Client: My nanobody covers a patch of strands and adjoining loops on the pyrimidine/purine nucleoside phosphorylase of Aliivibrio fischeri.

The target is: MLTVNSYFEDKVKSIGFEQNSNAISVGVMLPGNYTFGTAAAEKMSVITGALTIKRSTDADWVTFSSGEDFSVEGNSSFEVKVEIETAYLCEYL

The starting binder is: QLQLVESGGGLVQAGGSMRLSCAASRNVDFSHLGWHRQAPGKQRELVAKIIIGVPTYADSVKGRFTISRDNTKNTVYLQMNSLKVEDTAVYYCAAFSRDASQWYWGQGTQVTVSS

Folding the sequences together gives this model.
């Protein structure tokens, strides 16, 4: 079953699905600044565009572009700066 | 203030069925939804969860319990079939909001399974 999620007043939308018992979502972020919380650990992959992020353990902001990925610990959060419409994949670990 | 309220608990005979409900006070998209339980003298344990629409179950309840969600009513359910005395516990609803970066917990509802 596909699950549609919307965050930050429709500025971020995703479609969740199951693949081999793994929960996965694919989404788009409009330009803006967001703070996302995590329950479980996540692996984020940038499909097109870029995400400039800062995790609680990061010293400075780091930018990830198309084809790159990053991980976020569970029970944590990360800040995101988005300058252009960006598509991403999120794997819930 | 966002609140979760459980309902549907009570007394049931072994082999019976019961349905728990958990309603959120606001319409919020939760990435993680779940039911936990705490039996007398034991630690709270995960029973079932939904992550972005994907259900997962503890081994002790697989095939007997079903977690589901009604998006139109902002409610999550736990259908419990073939109940056993060992399922006796306080059942808690939990939900995680990515926007708010926090977990919300209900107050719990008692389920008692008698032989």
């Amino acid at each position: 079953m596909l699950t549609v999620n919307s965050y930050f007043e429709d500025k971020v939308k995703s479609i969740g699905f199951e693949q081999n018992s793994n929960a996965i979502s694919v989404g788009v972020m409009l330009p803006g600044n967001y703070t996302f919380g995590t329950a479980a650990a996540e692996k984020m992959s940038v499909i097109t565009g870029a995400l400039t992020i800062k995790r609680s353990t990061d010293a400075d902001w780091v930018t990830f572009s198309s084809g790159e990925d990053f991980s976020v610990e569970g029970n944590s959060s990360f800040e995101v700066k988005v300058e252009i419409e960006t598509a991403y994949l999120c794997e819930y670990l | 203030q966002l609140q979760l309220v459980e309902s549907g608990g009570g007394l049931v005979q072994a082999g019976g069925s019961m349905r728990l409900s958990c309603a959120a006070s606001r319409n919020v998209d939760f990435s993680h939804l779940g039911w936990h339980r705490q039996a007398p003298g034991k630690q709270r344990e995960l029973v079932a969860k939904i992550i972005i629409g994907v259900p997962t179950y503890a081994d002790s309840v697989k095939g007997r319990f079903t977690i589901s969600r009604d998006n139109t009513k902002n409610t999550v359910y736990l259908q419990m079939n073939s109940l056993k005395v060992e399922d006796t516990a306080v059942y808690y609803c939990a939900a995680f909001s990515r926007d708010a970066s926090q977990w919300y917990w209900g107050q719990g509802t008692q389920v008692t399974v008698s032989s």

Consultant: Every structure and outcome here is predicted, not measured. Numbering runs sequentially along each chain, without an antibody scheme. Each variant is compared with its parent, the best design so far.

Client: Binder Phe96, in CDR3, rests on target Gly37, Thr38 and Ala39. Does F96S compromise recognition?

Consultant: Yes, predicted recognition suffers badly, and no reliable pose emerges. Serine is probably too small and polar to cover that stretch as the ring does.

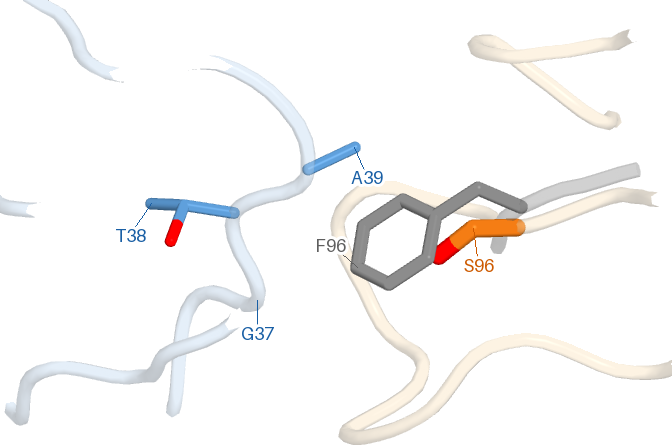
F96S is shown with the old side chain gray, the new one orange, and target Gly37, Thr38 and Ala39 blue. Throughout, dashed lines are the polar contacts of just the one model drawn; the discussion ignores those that don't recur across predictions.

Client: Binder Ile52 touches target Gly16 and Tyr92. Binder Arg98 lies against target Tyr7 and Phe36, pairs backbones with Gly37 and forms a salt bridge with Glu42. Is the binder improved by I52N with R98M?

Consultant: It appears not; predicted binding is far worse, with no dependable pose. Losing either hydrophobic packing or the charge pair could be responsible.

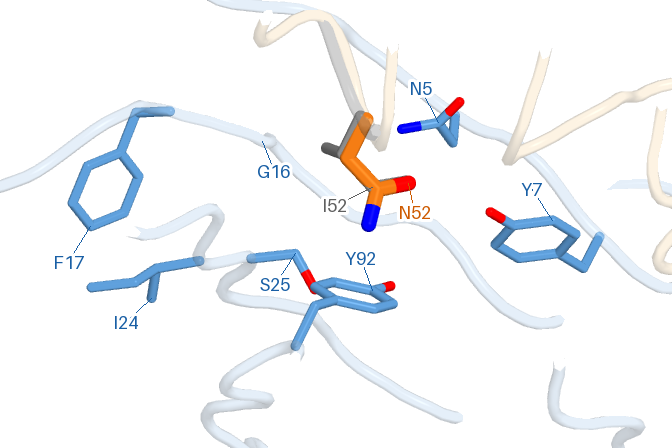
I52N is overlaid on the parent's pose, near target Gly16 and Tyr92.

Client: How does F96L, replacing the ring over target Gly37 to Ala39, compare with the parent in affinity?

Consultant: It is predicted to fall far short, and its placement is uncertain. Hydrophobicity alone seems an inadequate substitute for a flat ring.

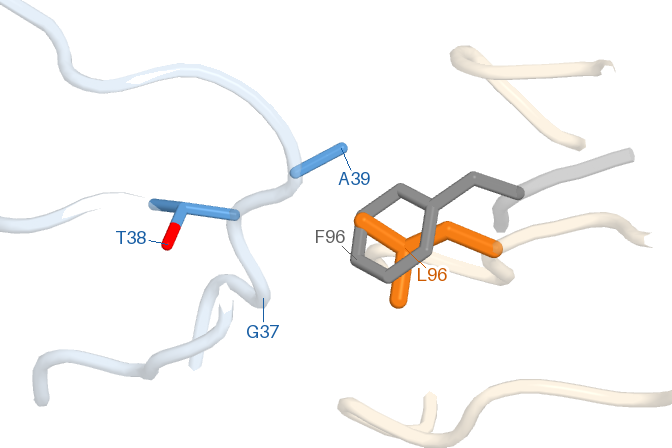
F96L appears beside target Gly37, Thr38 and Ala39.

Client: Binder Asp29 hydrogen-bonds to the backbone of target Ser6, and Ile52 meets target Gly16 and Tyr92. Does D29L with I52M compromise recognition?

Consultant: Yes, modelled recognition declines, without a trustworthy pose. The cause could be the missing hydrogen bond or methionine's greater flexibility.

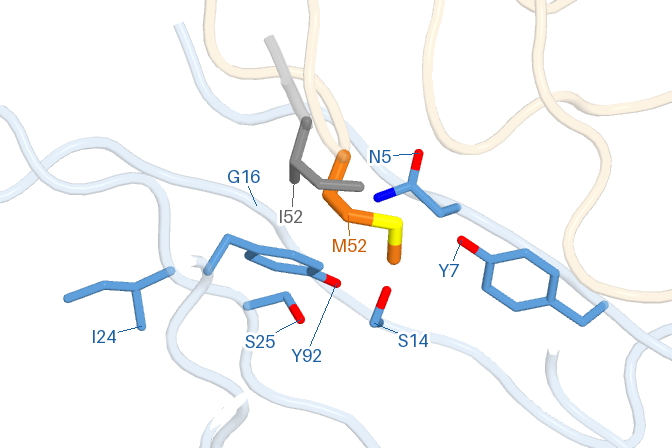
I52M is drawn with target Gly16, Ile24 and Tyr92.

Client: Is the binder improved by R98L, at the arginine paired with target Glu42?

Consultant: It appears not; computed binding worsens greatly, and the binder finds no settled position. Leucine presumably lacks the reach and charge needed there.

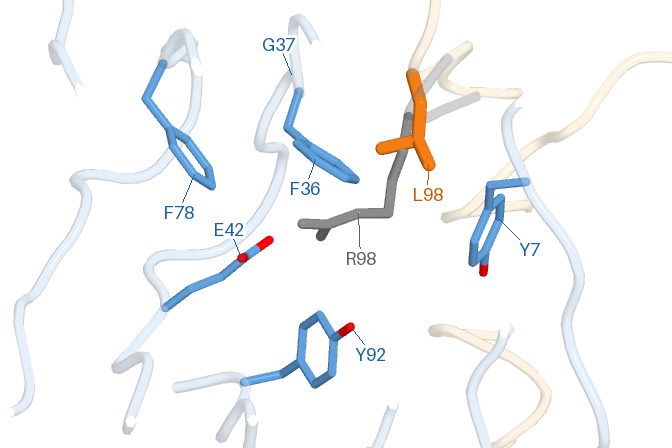
R98L is shown near target Tyr7, Phe36 and Glu42.

Client: Binder Ile51, in CDR2, touches target Ala23 and Tyr92. How does I51T compare in affinity?

Consultant: It closely matches the parent in the predictions and is not kept. Threonine retains both contacts, so a smaller branched side chain seems sufficient.

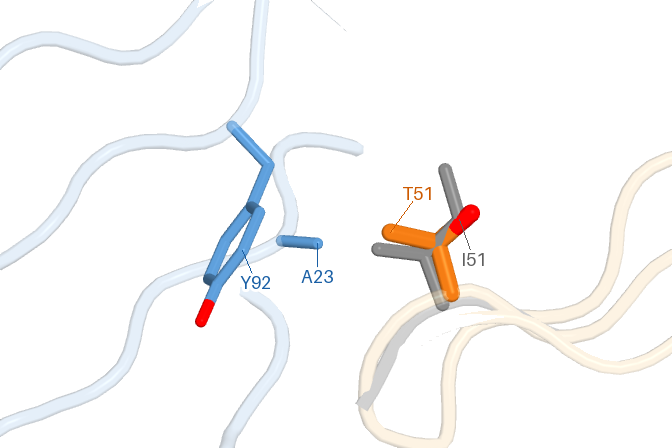
I51T appears beside target Ala23 and Tyr92.

Client: Does R98I, replacing the arginine against target Tyr7, Phe36 and Glu42, compromise recognition?

Consultant: Yes, predicted recognition is weaker, with no convincing pose. Isoleucine, like leucine, cannot form the salt bridge, which may explain the loss.

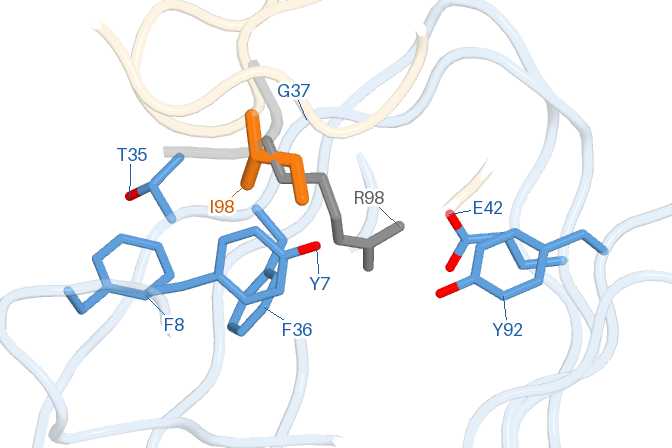
R98I is drawn with target Tyr7, Phe36 and Glu42.

Client: Binder Ser101 hydrogen-bonds to the backbone of target Gly37. Is S101T an improvement?

Consultant: It appears not; predicted binding is about the same, so serine stays. Threonine's hydroxyl preserves the bond, and its added packing against Gly37 apparently offers little.

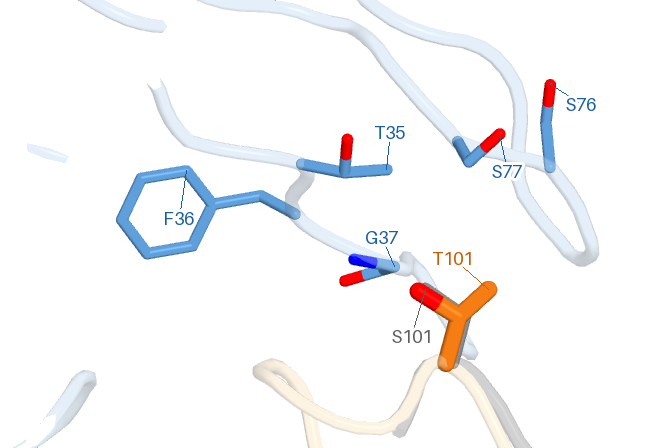
S101T is shown near target Phe36 and Gly37.

Client: How does R98Y compare in affinity, given that the arginine touches target Tyr7 and Phe36 as well as Glu42?

Consultant: It is expected to fall far short, and no clear pose forms. Even with aromatic neighbours, a ring apparently cannot replace a flexible, positively charged side chain.

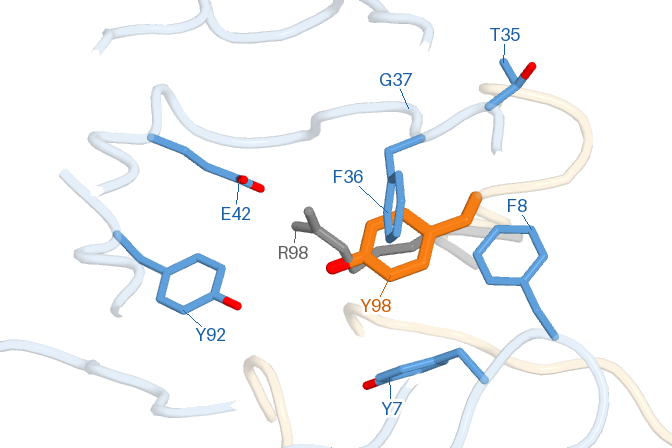
R98Y appears among target Tyr7, Phe36 and Glu42.

Client: Binder Gly53 only grazes target Thr3. Does G53H compromise recognition?

Consultant: No, predicted recognition improves, and this becomes the parent. His53 lies against target Met1 and hydrogen-bonds to its backbone and to Thr3. Binder Ile52 also gains target Phe17 and Ala23, while binder Val54 reaches target Ser21. The added side chain probably fills unused space and helps seat CDR2.

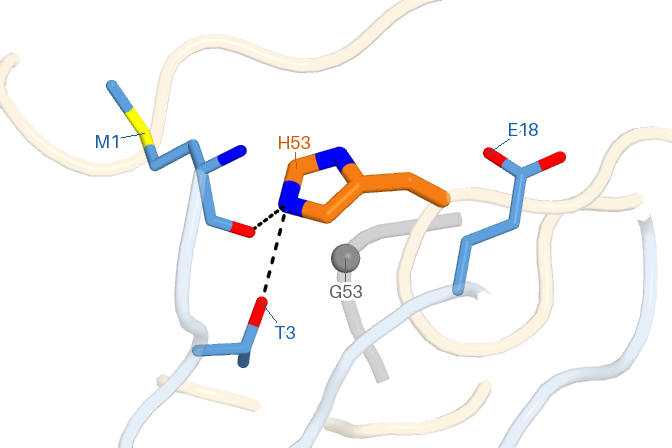
G53H is drawn with target Met1, Thr3 and Glu18.

Client: Binder Ser31 just brushes target Asn5, Tyr7 and Tyr92. Is the binder improved by S31L?

Consultant: It appears not; computed binding hardly changes, and the parent stays. Leu31 makes no lasting contact. Binder Phe30 gains target Val4, Asn5 and Ser6, but binder His32 leaves target Ala39, and His53 loses its packing on target Met1 and its bond to Thr3. These shifts may cancel.

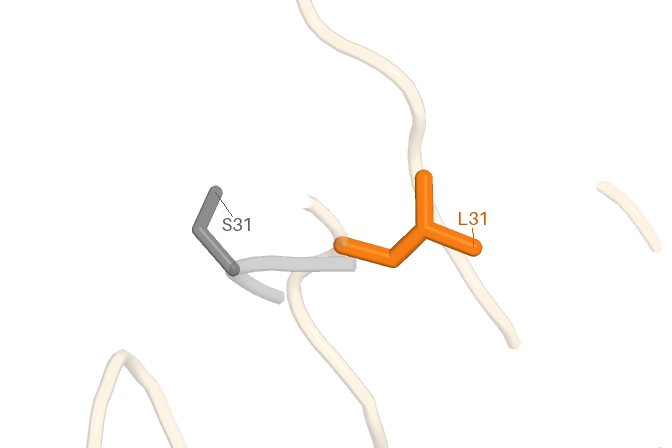
S31L is shown with the parent overlaid on the variant's pose.

Client: How does S31V with H53V compare in affinity? The serine skims target Tyr92, while the histidine bonds to target Met1 and Thr3.

Consultant: It is predicted to outperform the parent, and both mutations carry forward. Val31 packs against target Tyr92, and Val53 against target Met1. Binder His32, Ile52 and Arg69 gain target Ala40, Thr3 and Met1 respectively, though binder Asn71 loses a hydrogen bond to Thr3. Compact hydrophobic groups may fit better, but neither mutation can be credited alone.

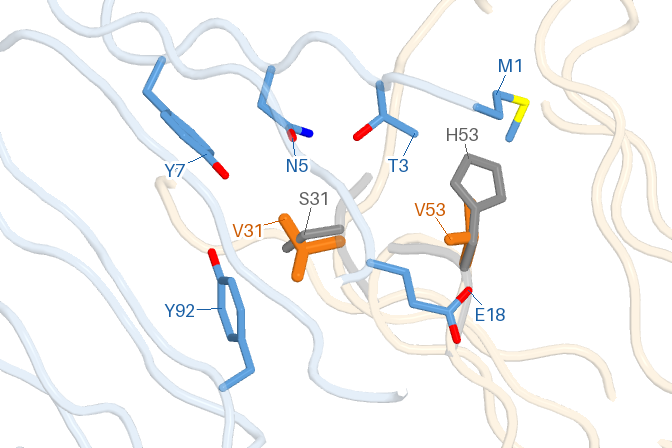
S31V and H53V appear with target Met1, Thr3 and Tyr92.

Client: Binder Val31 and Ile52 share target Tyr92, and Ile52 also touches target Thr3, Gly16, Phe17, Ala23 and Ile24. Does V31A with I52Y compromise recognition?

Consultant: Yes, modelled recognition drops sharply. Ala31 scarcely reaches the target. Tyr52 hydrogen-bonds to target Tyr92 and touches Ser25, but gives up Phe17, Ala23 and Ile24. Lost packing at either position could be the cause.

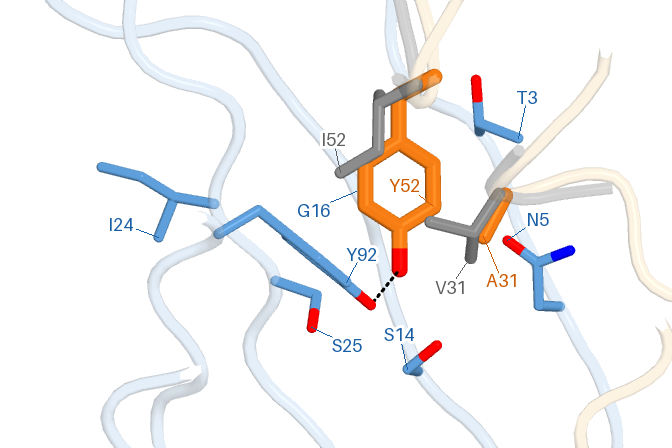
V31A and I52Y are drawn with target Gly16, Ser25 and Tyr92.

Client: Binder Asp29 now touches target Val4 and hydrogen-bonds through its own backbone to target Asn5. Is D29I an improvement?

Consultant: It appears so; predicted binding strengthens, making this the parent. Ile29 keeps the backbone bond but gains no packing, while binder Ile52 and Val53 lose target Thr3 and Met1 respectively. The contacts do not explain the gain.

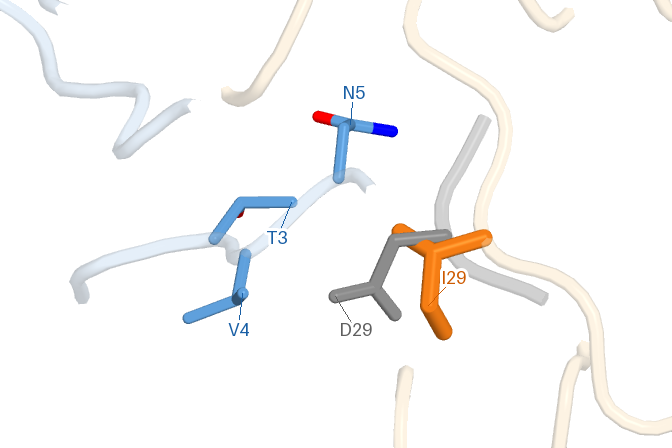
D29I is shown beside target Thr3, Val4 and Asn5.

Client: Binder His32 touches target Ala39, Ala40 and Tyr92, and Ser101 bonds to target Gly37. How does H32W with S101T compare in affinity?

Consultant: It is computed to match the parent closely, and neither mutation is kept. Trp32 retains only Ala39, Thr101 adds packing to its Gly37 bond, and binder Arg98 reaches target Tyr92. Gains and losses seem to balance.

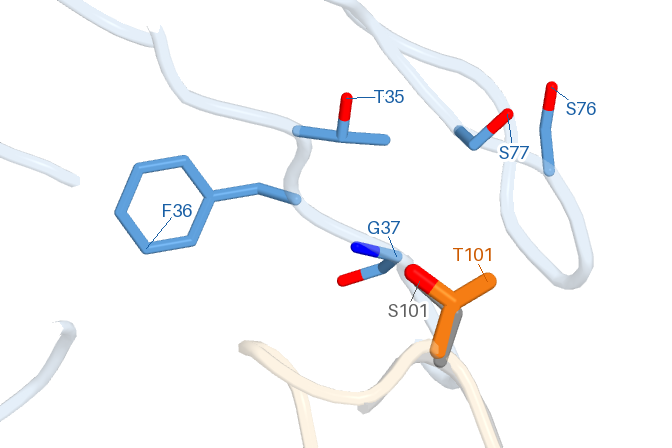
S101T appears near target Phe36 and Gly37.

Client: Binder Ile52 sits against target Gly16, Phe17, Ala23, Ile24 and Tyr92, and binder Asp99 against target Tyr7 and Phe8. Does I52L with D99K compromise recognition?

Consultant: Yes, predicted recognition weakens. Leu52 trades target Phe17 for Thr3, Lys99 keeps only Phe8, and binder Ser101 loses its bond to target Gly37. Either the altered branching or the reversed charge may be responsible.

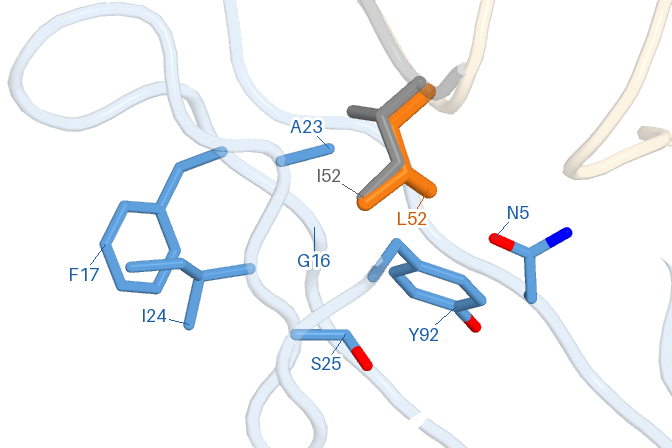
I52L is drawn with target Gly16, Phe17, Ala23 and Tyr92.

Client: In this parent, Phe96 still covers target Gly37, Thr38 and Ala39. Is the binder improved by F96L here?

Consultant: It appears not; expected binding is far worse. Leu96 touches Thr38 and Ala39 but misses Gly37, and binder Ile29 loses its bond to target Asn5. Glycine leaves the target's backbone exposed, which probably suits a flat ring.

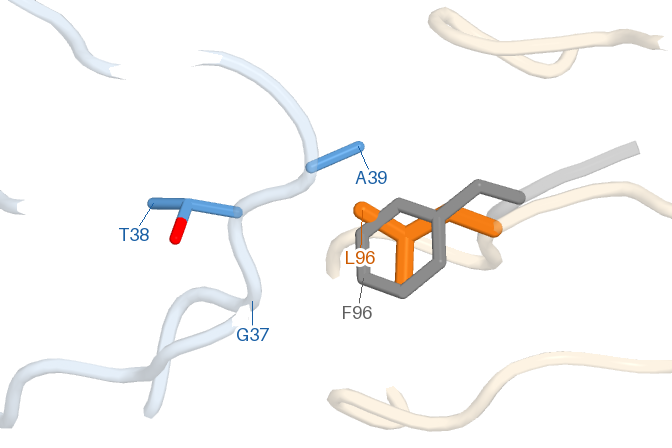
F96L is shown against target Gly37, Thr38 and Ala39.

Client: Which design comes out best overall?

Consultant: The one carrying D29I, S31V and G53V relative to the start. Its predicted binding is far better, and its interface is confidently modelled.

Its sequence is: QLQLVESGGGLVQAGGSMRLSCAASRNVIFVHLGWHRQAPGKQRELVAKIIIVVPTYADSVKGRFTISRDNTKNTVYLQMNSLKVEDTAVYYCAAFSRDASQWYWGQGTQVTVSS

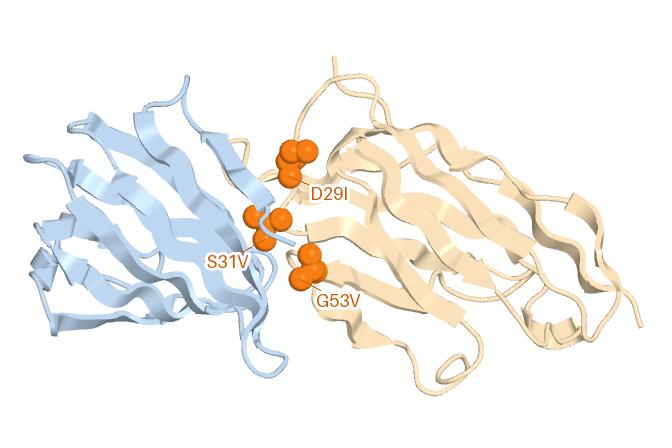
The whole complex shows the target pale blue and the binder pale orange, with the side chains from D29I, S31V and G53V as orange spheres.

Client: What does this target want from a binder?

Consultant: In CDR3, the predictions favor an aromatic Phe96 over target Gly37 to Ala39, and a long, positive Arg98 that passes target Tyr7 and Phe36 to reach Glu42. At binder position 101, either serine or threonine supplies a hydroxyl for the target's backbone.

In CDR1 and CDR2, they favor branched hydrophobic residues: Ile52 on the patch around target Gly16 and Tyr92, valines together at 31 and 53, and isoleucine at 29. Binder position 51 tolerates threonine.

They argue against shrinking Phe96 or removing Arg98's charge. Replacing Ile52 or reversing Asp99's charge also looks risky, although those mutations appear only in combination with others.